A nanobody against a bacterial ankyrin repeat domain-containing protein

The nanobody covered a mostly helical surface of its target, a bacterial ankyrin repeat domain-containing protein. The site ran from an acidic helix, across a hydrophobic patch, to the C-terminal tail. All structures and binding effects described here were computed, and none was measured.

Target sequence: MADDRDGTPPGGLNPNALTPADAARLLSKAGGKTVLADLIEADLADGAPTNADGTINLVHYAAWLVQGMARGD

Starting nanobody: EVQLVESGGGLVKPGGSLRLSCAASGFPFSLSNLAWFRQAPGKEREFVSKISRGGNTYYADSVKGRFTISRDNAKNSLYLQMNSLRAEDTAVYYCARIVYGIFGYDIIWGQGTLVTVSS

A model of the two together, with the target as the first chain:
């Protein structure tokens, strides 16, 4: 078995390091609701987690969204 | 029932100013994330500005330095001060409540108020 890949998806999208535009597209498909890149960027400005290079880890961002849900929305 | 009612729209000349208001009811306003969007004729609705429950603000590049979002939790009201208006700012402006979900947001929209910037 070949095991020289670390799980990086083919086609250039890396869910550990997404641009806001790519994160918006993936979340829109996953949830069936439009997610806007501008709103993701607003969340980053409000303290949502980013990688050091400014990209977004999808799992960390989704966890941040869930925390916002739980706070009485 | 959740309600968001915008007011303050009108006709203004380029370079002018307007202040939009949004009266909110039916939800815990002080705990909510709020935004303004706009929709020009024949275009999709676009983001203008957001203010978080903690007061942090964010602006689309096209309005930075000209528009100021603010909130008054005692009056359950959201505001948008629009300065140095341009023809391209002509749109119906919508107040919005942003509700976090597992995979993104639900957006609850107001009725809209028309802003026309014209000579």
């Amino acid at each position: 078995m070949a095991d020289d890949r670390d799980g990086t998806p083919p086609g250039g999208l890396n869910p550990n390091a997404l641009t806001p535009a790519d994160a918006a597209r993936l979340l829109s498909k996953a949830g069936g609701k439009t997610v806007l890149a501008d709103l993701i960027e607003a969340d980053l400005a409000d303290g949502a987690p980013t990688n050091a290079d400014g990209t977004i880890n999808l799992v960390h961002y989704a966890a941040w969204l869930v925390q916002g849900m739980a706070r009485g929305d | 029932e959740v309600q968001l009612v915008e007011s303050g729209g009108g006709l203004v000349k380029p370079g002018g100013s307007l202040r939009l208001s949004c009266a909110a009811s039916g939800f815990p306003f002080s705990l909510s994330n709020l935004a303004w969007f706009r929709q020009a004729p024949g275009k999709e609705r676009e983001f203008v500005s957001k203010i978080s429950r903690g007061g942090n603000t964010y602006y689309a590049d096209s309005v930075k330095g000209r528009f100021t979002i603010s909130r008054d939790n005692a009056k359950n009201s959201l505001y948008l001060q629009m300065n140095s208006l341009r023809a391209e700012d002509t749109a119906v402006y919508y107040c919005a409540r942003i509700v976090y979900g597992i995979f993104g947001y639900d957006i609850i929209w107001g009725q809209g108020t028309l802003v026309t910037v014209s000579s």

Numbering runs sequentially along each chain and follows no antibody scheme. Every mutation was in the nanobody, and each mutant was built on and compared with the baseline, the best design so far.

Tyr58His/Tyr100Gln/Asp106Gln changed three interface residues. Tyr58 in CDR2 had rested on target Glu41, Ala42 and Ala45. In CDR3, Tyr100 had hydrogen-bonded to target Asp43 and covered Trp64, Leu65 and Gly68, while Asp106 had formed a salt bridge with target Lys33. The combination seemed to hurt predicted binding. No reliable pose emerged, and no single mutation could be blamed.

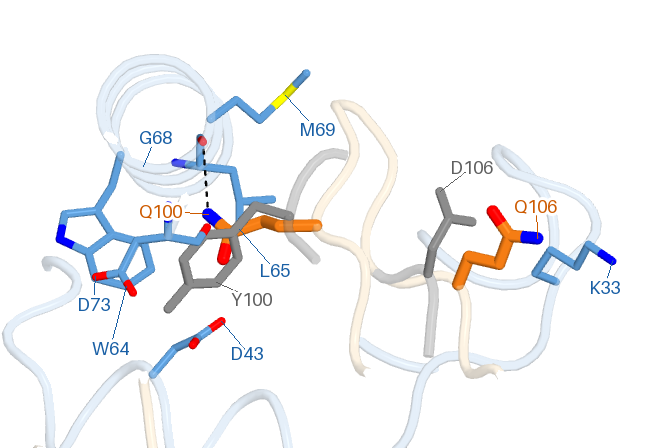
Tyr100Gln and Asp106Gln, with old side chains gray, new ones orange, and target residues including Lys33, Asp43 and Trp64 blue. Dashes in these pictures mark polar contacts in a single prediction; the text counts only contacts that most of the models share.

Arg97Lys altered a CDR3 residue that grazed target Asp73. According to the model, it likely had no effect on binding. The lysine made no lasting contact, suggesting a peripheral position.

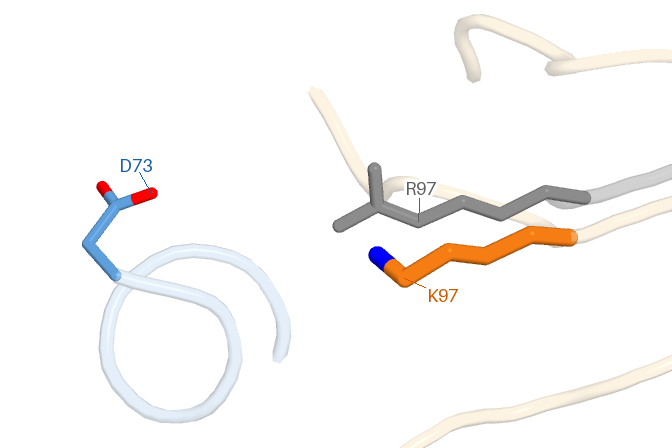
Arg97Lys with target Asp73.

Pro28Ser replaced a CDR1 proline that just reached target Gly72. Predicted binding was about the same. The serine held no steady contact, while nanobody Tyr100 settled against target Asp43 and nanobody Phe103 left target Gly31.

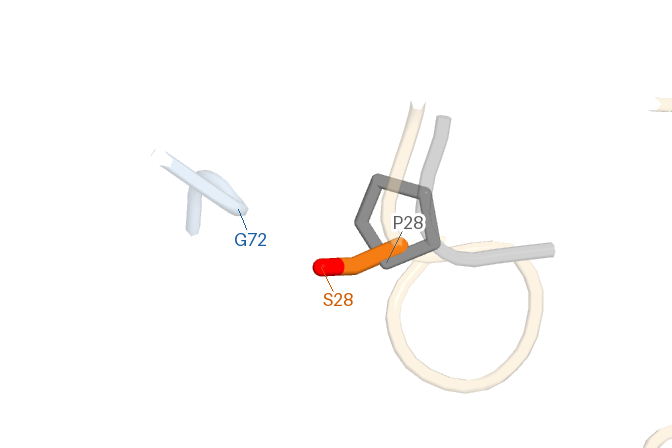
Pro28Ser with target Gly72.

Tyr58Leu removed the ring lying across target Glu41, Ala42 and Ala45. The computed verdict was worse. Without a dependable pose, contacts could not explain why.

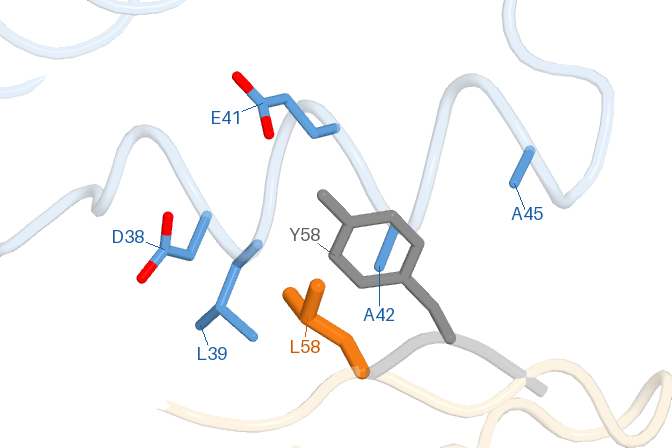
Tyr58Leu with target Glu41, Ala42 and Ala45.

Tyr105His shrank a CDR3 ring that leaned on target Val35 and Leu39. The mutant was predicted to bind far more tightly than the baseline, and replaced it. His105 kept Leu39 and gained a hydrogen bond to target Asp43, although nanobody Asp106 lost its close fit against target Lys33. A compact polar ring probably suited this boundary between hydrophobic and acidic surface.

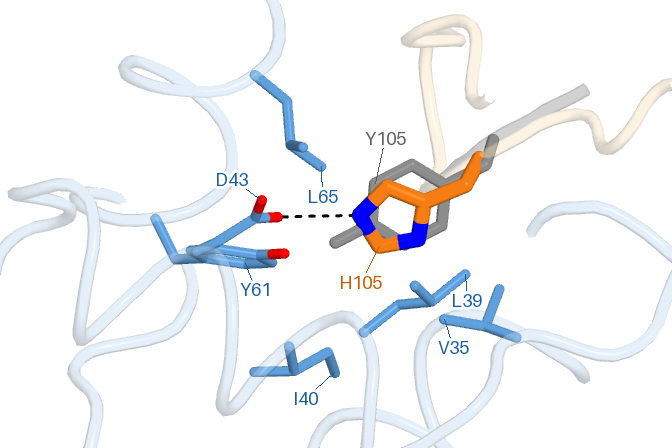
Tyr105His with target Val35, Leu39 and Asp43.

Tyr58Asp put an acid where the ring had covered target Glu41, Ala42 and Ala45. It appeared to hurt modelled binding badly. Aspartate reached only the two alanines, and its charge was probably unwelcome on an acidic helix.

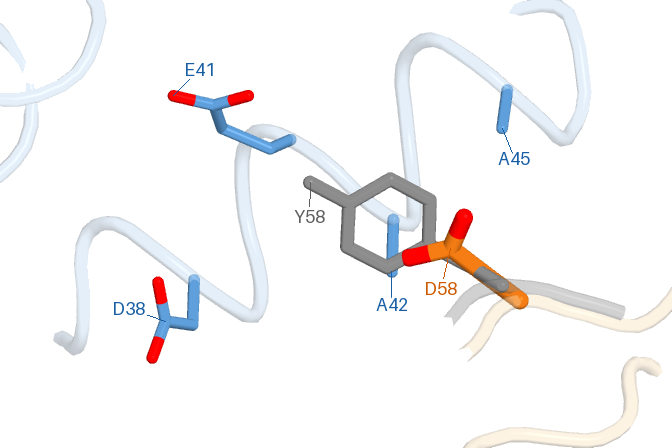
Tyr58Asp with target Asp38, Glu41, Ala42 and Ala45.

Tyr58Leu was tried again, now alongside His105, at the same patch of target helix. The model indicated that it likely diminished binding greatly. Leucine touched target Glu41 and Ala42 but missed Ala45, suggesting that a branched side chain could not cover the patch as a flat ring did.

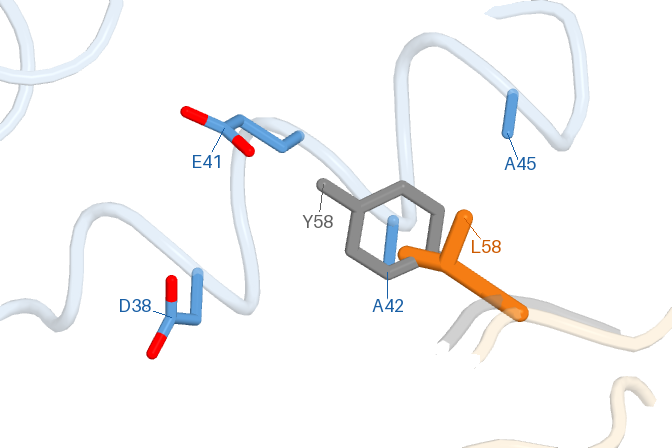
Tyr58Leu with target Asp38, Glu41, Ala42 and Ala45.

Val99Thr introduced a hydroxyl at a CDR3 position that brushed target Asp73. It made little difference to predicted binding. Threonine sat more closely against Asp73 without evident benefit, and was not kept.

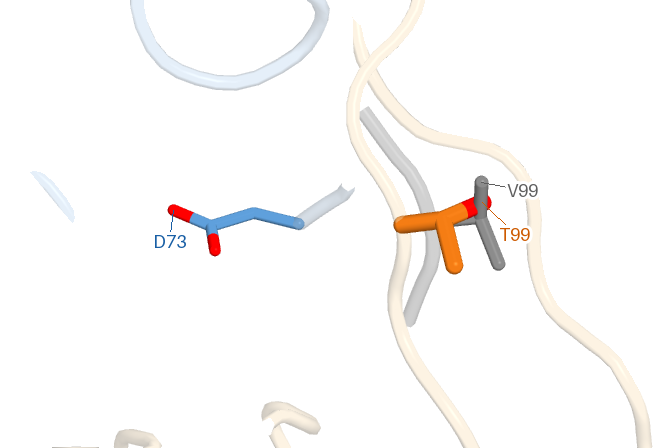
Val99Thr with target Asp73.

Tyr58Trp enlarged the ring over target Glu41, Ala42 and Ala45. The prediction came out worse. Tryptophan lay on target Asp38 and Ala42 instead. Nanobody Phe47 gained target Ala42, but nanobody Phe37 and Ile107 both lost target Leu39, so the extra bulk may have disturbed the surrounding fit.

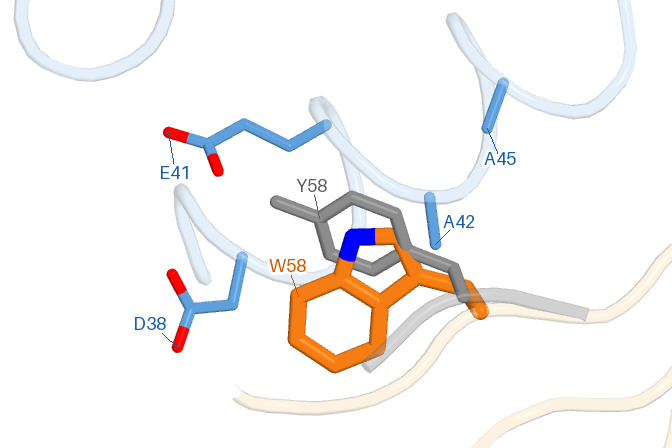
Tyr58Trp with target Asp38, Glu41, Ala42 and Ala45.

Asp106Phe replaced the acid paired with target Lys33. The modelled complex bound less tightly than the baseline. Phenylalanine rested on Lys33, but the salt bridge was gone, as was the hydrogen bond from nanobody His105 to target Asp43. These losses apparently outweighed new contacts elsewhere, including a hydrogen bond from nanobody Asn33 to target Asp73.

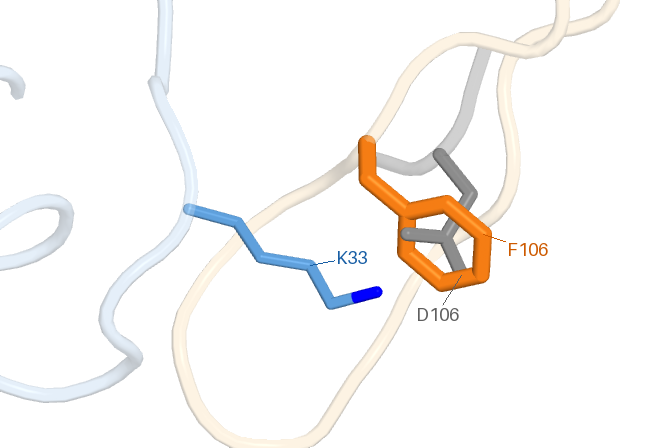
Asp106Phe with target Lys33.

Gly101Ile added a side chain where CDR3 skimmed target Leu65 and Met69. It seemed to help predicted binding, and joined His105 in the baseline. Isoleucine only grazed those residues and target Lys33, while nanobody Tyr100 drew against target Asp43. The gain may have come through loop shape, since the direct contacts explained little.

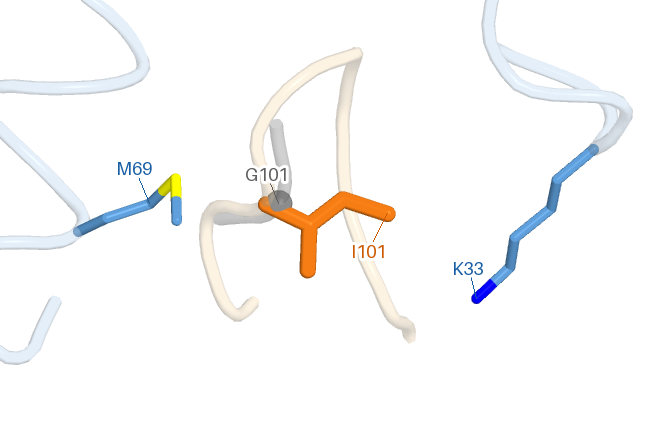
Gly101Ile with target Lys33 and Met69.

Tyr58Asp/Ile102Thr/Phe103Arg changed the ring on the acidic helix, the isoleucine on target Met69, and the phenylalanine on target Leu27, Ala30 and Gly31. By the model's account, binding likely fell sharply. Asp58 lost target Glu41, Thr102 scarcely reached Met69, and Arg103 lost Gly31. Tyr58Asp had been very damaging alone, so the cost of the other two remained unknown.

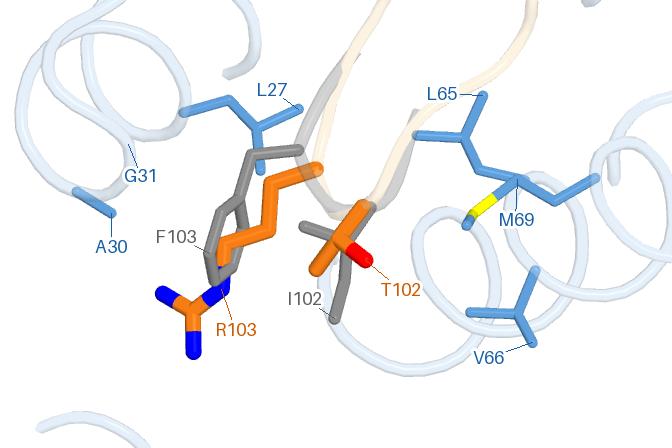
Ile102Thr and Phe103Arg with target Leu27, Ala30, Gly31 and Met69.

Arg53Tyr/Phe103Met/His105Glu replaced a CDR2 arginine that paired with target Asp73 close to target Arg71, the ring on target Leu27, Ala30 and Gly31, and the histidine bonded to target Asp43. It made predicted binding much weaker. Tyr53 hydrogen-bonded to Arg71, but the salt bridge disappeared, Met103 kept only Gly31, and Glu105 brought a negative charge beside Asp43. Repulsion plausibly contributed, though it was not tested alone.

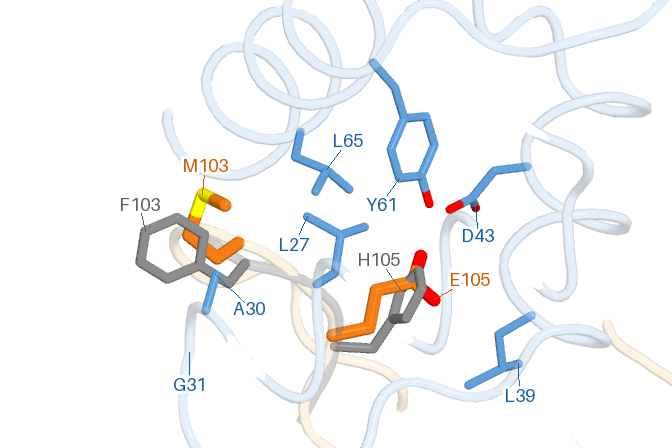
Phe103Met and His105Glu with target Leu27, Gly31, Leu39 and Asp43.

Lys50Ser/Phe103His/Gly104Leu changed the CDR2 lysine paired with target Asp43, the same phenylalanine, and a glycine lightly touching target Val35 and Leu65. The computed call was far worse. Ser50 lost the salt bridge, His103 left its patch for faint contacts around target Leu65, and Leu104 met target Lys33. Any of the three could have been responsible.

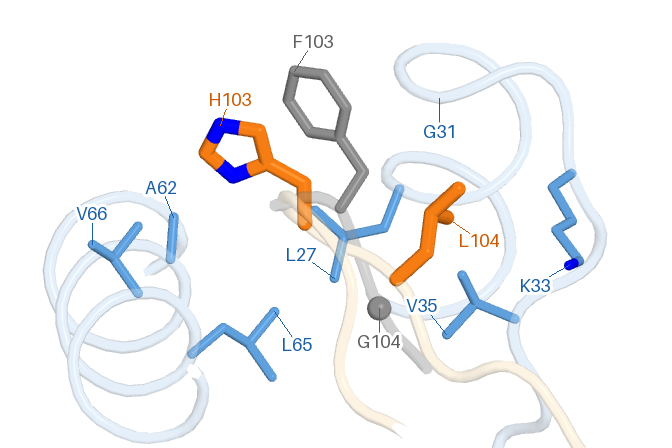
Phe103His and Gly104Leu with target Leu27, Lys33, Val35 and Leu65.

Tyr58His, this time alone, set a smaller ring on target Glu41, Ala42 and Ala45. The mutant was expected to bind about as tightly as the baseline, which stayed unchanged. Histidine retained the whole patch, unlike leucine, aspartate or tryptophan, supporting the idea that a modest flat ring fitted best.

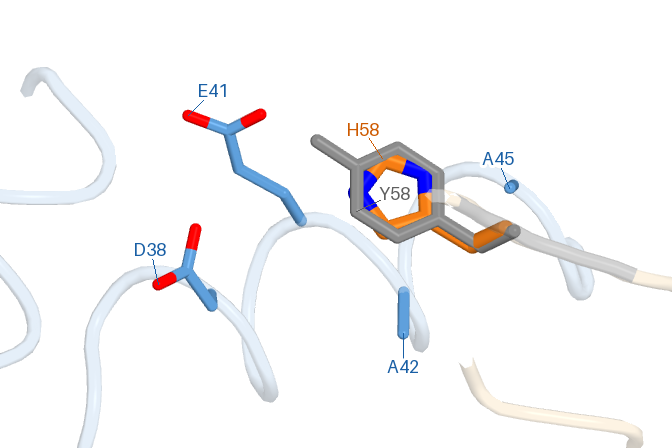
Tyr58His with target Glu41, Ala42 and Ala45.

Gly104Glu placed an acid where glycine had just brushed target Val35 and Leu65. It appeared to hurt predicted binding severely. No trustworthy pose was found, so the cause was uncertain; the loop may have needed glycine's small size or backbone freedom.

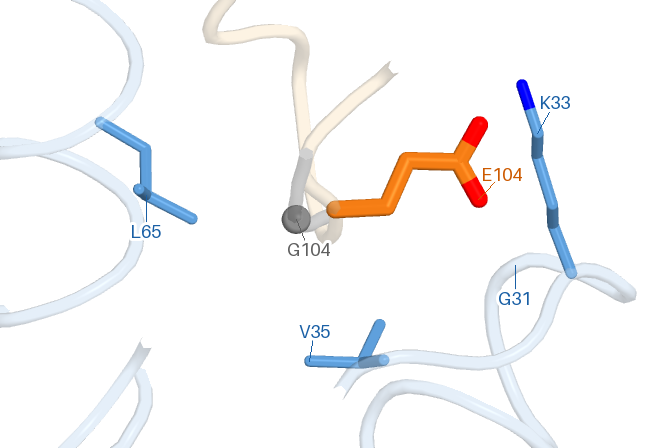
Gly104Glu with target Lys33, Val35 and Leu65.

Asn33Pro/Phe103Gly/His105Tyr changed a CDR1 residue grazing target Asp73, removed the ring on target Leu27, Ala30 and Gly31, and reverted the histidine on target Leu39 and Asp43. The model suggested greatly diminished binding. Pro33 and Gly103 made little or no contact, and nanobody Arg53 lost its salt bridge to Asp73. Tyr105 hydrogen-bonded to target Asp43, Tyr61 and the Leu39 backbone, so a bond to Asp43 did not by itself ensure a good prediction. The reversion probably shared the blame, given the earlier result at that position.

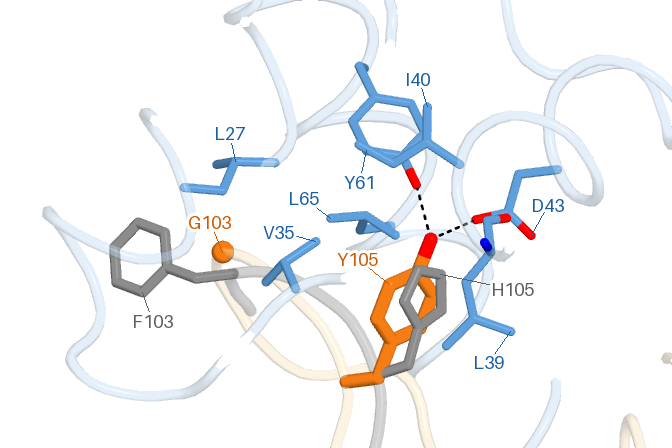
Phe103Gly and His105Tyr with target Leu27, Leu39, Asp43 and Tyr61.

Tyr58His/Tyr100Lys/Ile102Pro changed the ring on the acidic helix, the tyrosine that bonded to target Asp43 and stretched from Trp64 to Asp73, and the isoleucine on target Met69. It made predicted binding stronger and became the baseline. His58 and Pro102 preserved their predecessors' contacts. Lys100 gave up Asp43 but still lay along target Trp64, Leu65, Gly68 and Met69, kept a backbone hydrogen bond to Asp73, and added a salt bridge to it. Since Tyr58His had been neutral alone, the new charge pair or a loop stiffened by proline may have helped, but neither was isolated.

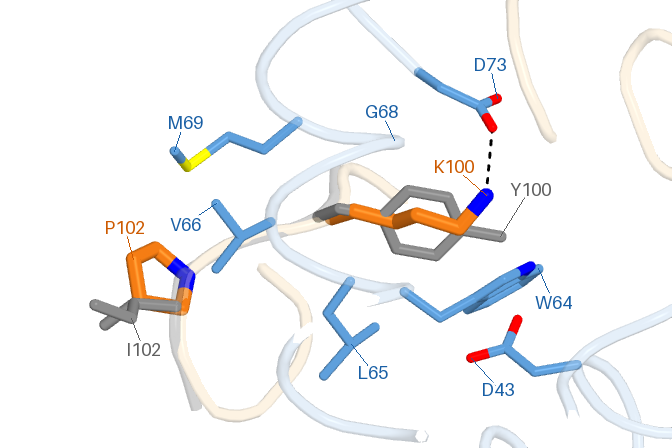
Tyr100Lys and Ile102Pro with target Asp43, Trp64, Met69 and Asp73.

That mutant was the best design overall. It carried Tyr58His/Tyr100Lys/Gly101Ile/Ile102Pro/Tyr105His, had a confidently modelled interface, and was predicted to bind far better than the starting nanobody.

Final nanobody: EVQLVESGGGLVKPGGSLRLSCAASGFPFSLSNLAWFRQAPGKEREFVSKISRGGNTHYADSVKGRFTISRDNAKNSLYLQMNSLRAEDTAVYYCARIVKIPFGHDIIWGQGTLVTVSS

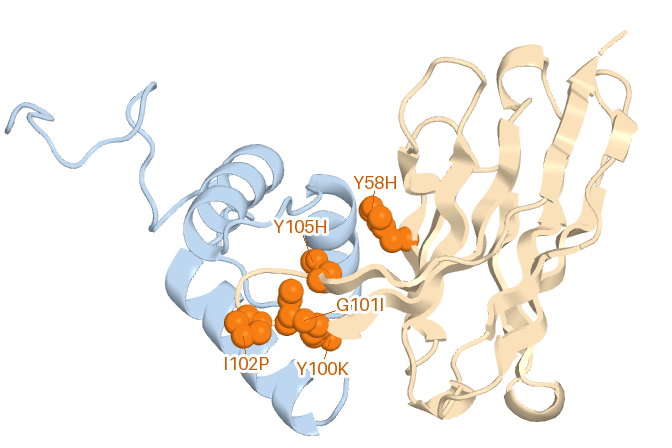
The final complex, with the target pale blue, the nanobody pale orange, and side chains that differ from the start as orange spheres.

The predictions favored a binder that met the target's charges with complementary partners. Histidine at nanobody position 105, between target Leu39 and Asp43, gave the clearest single gain. Around it, nanobody Lys50 paired with target Asp43, nanobody Arg53 and Lys100 with target Asp73, and nanobody Asp106 with target Lys33, while nanobody Ser52 and Asn56 hydrogen-bonded to target Asp46. Of these surrounding residues, only Asp106 was tested by a single mutation.

For shape, the predictions favored tyrosine or histidine at nanobody position 58, isoleucine at 101 and glycine at 104. Nanobody Phe47, Ile98 and Ile107 covered target Leu39, and nanobody Phe103 covered target Leu27, Ala30 and Gly31. Every mutant lacking Phe103 fared far worse, though each carried other mutations too. The changes to avoid were an acid at 58 or 104, and probably at 105, a branched or oversized side chain at 58, and a hydrophobic ring in place of Asp106.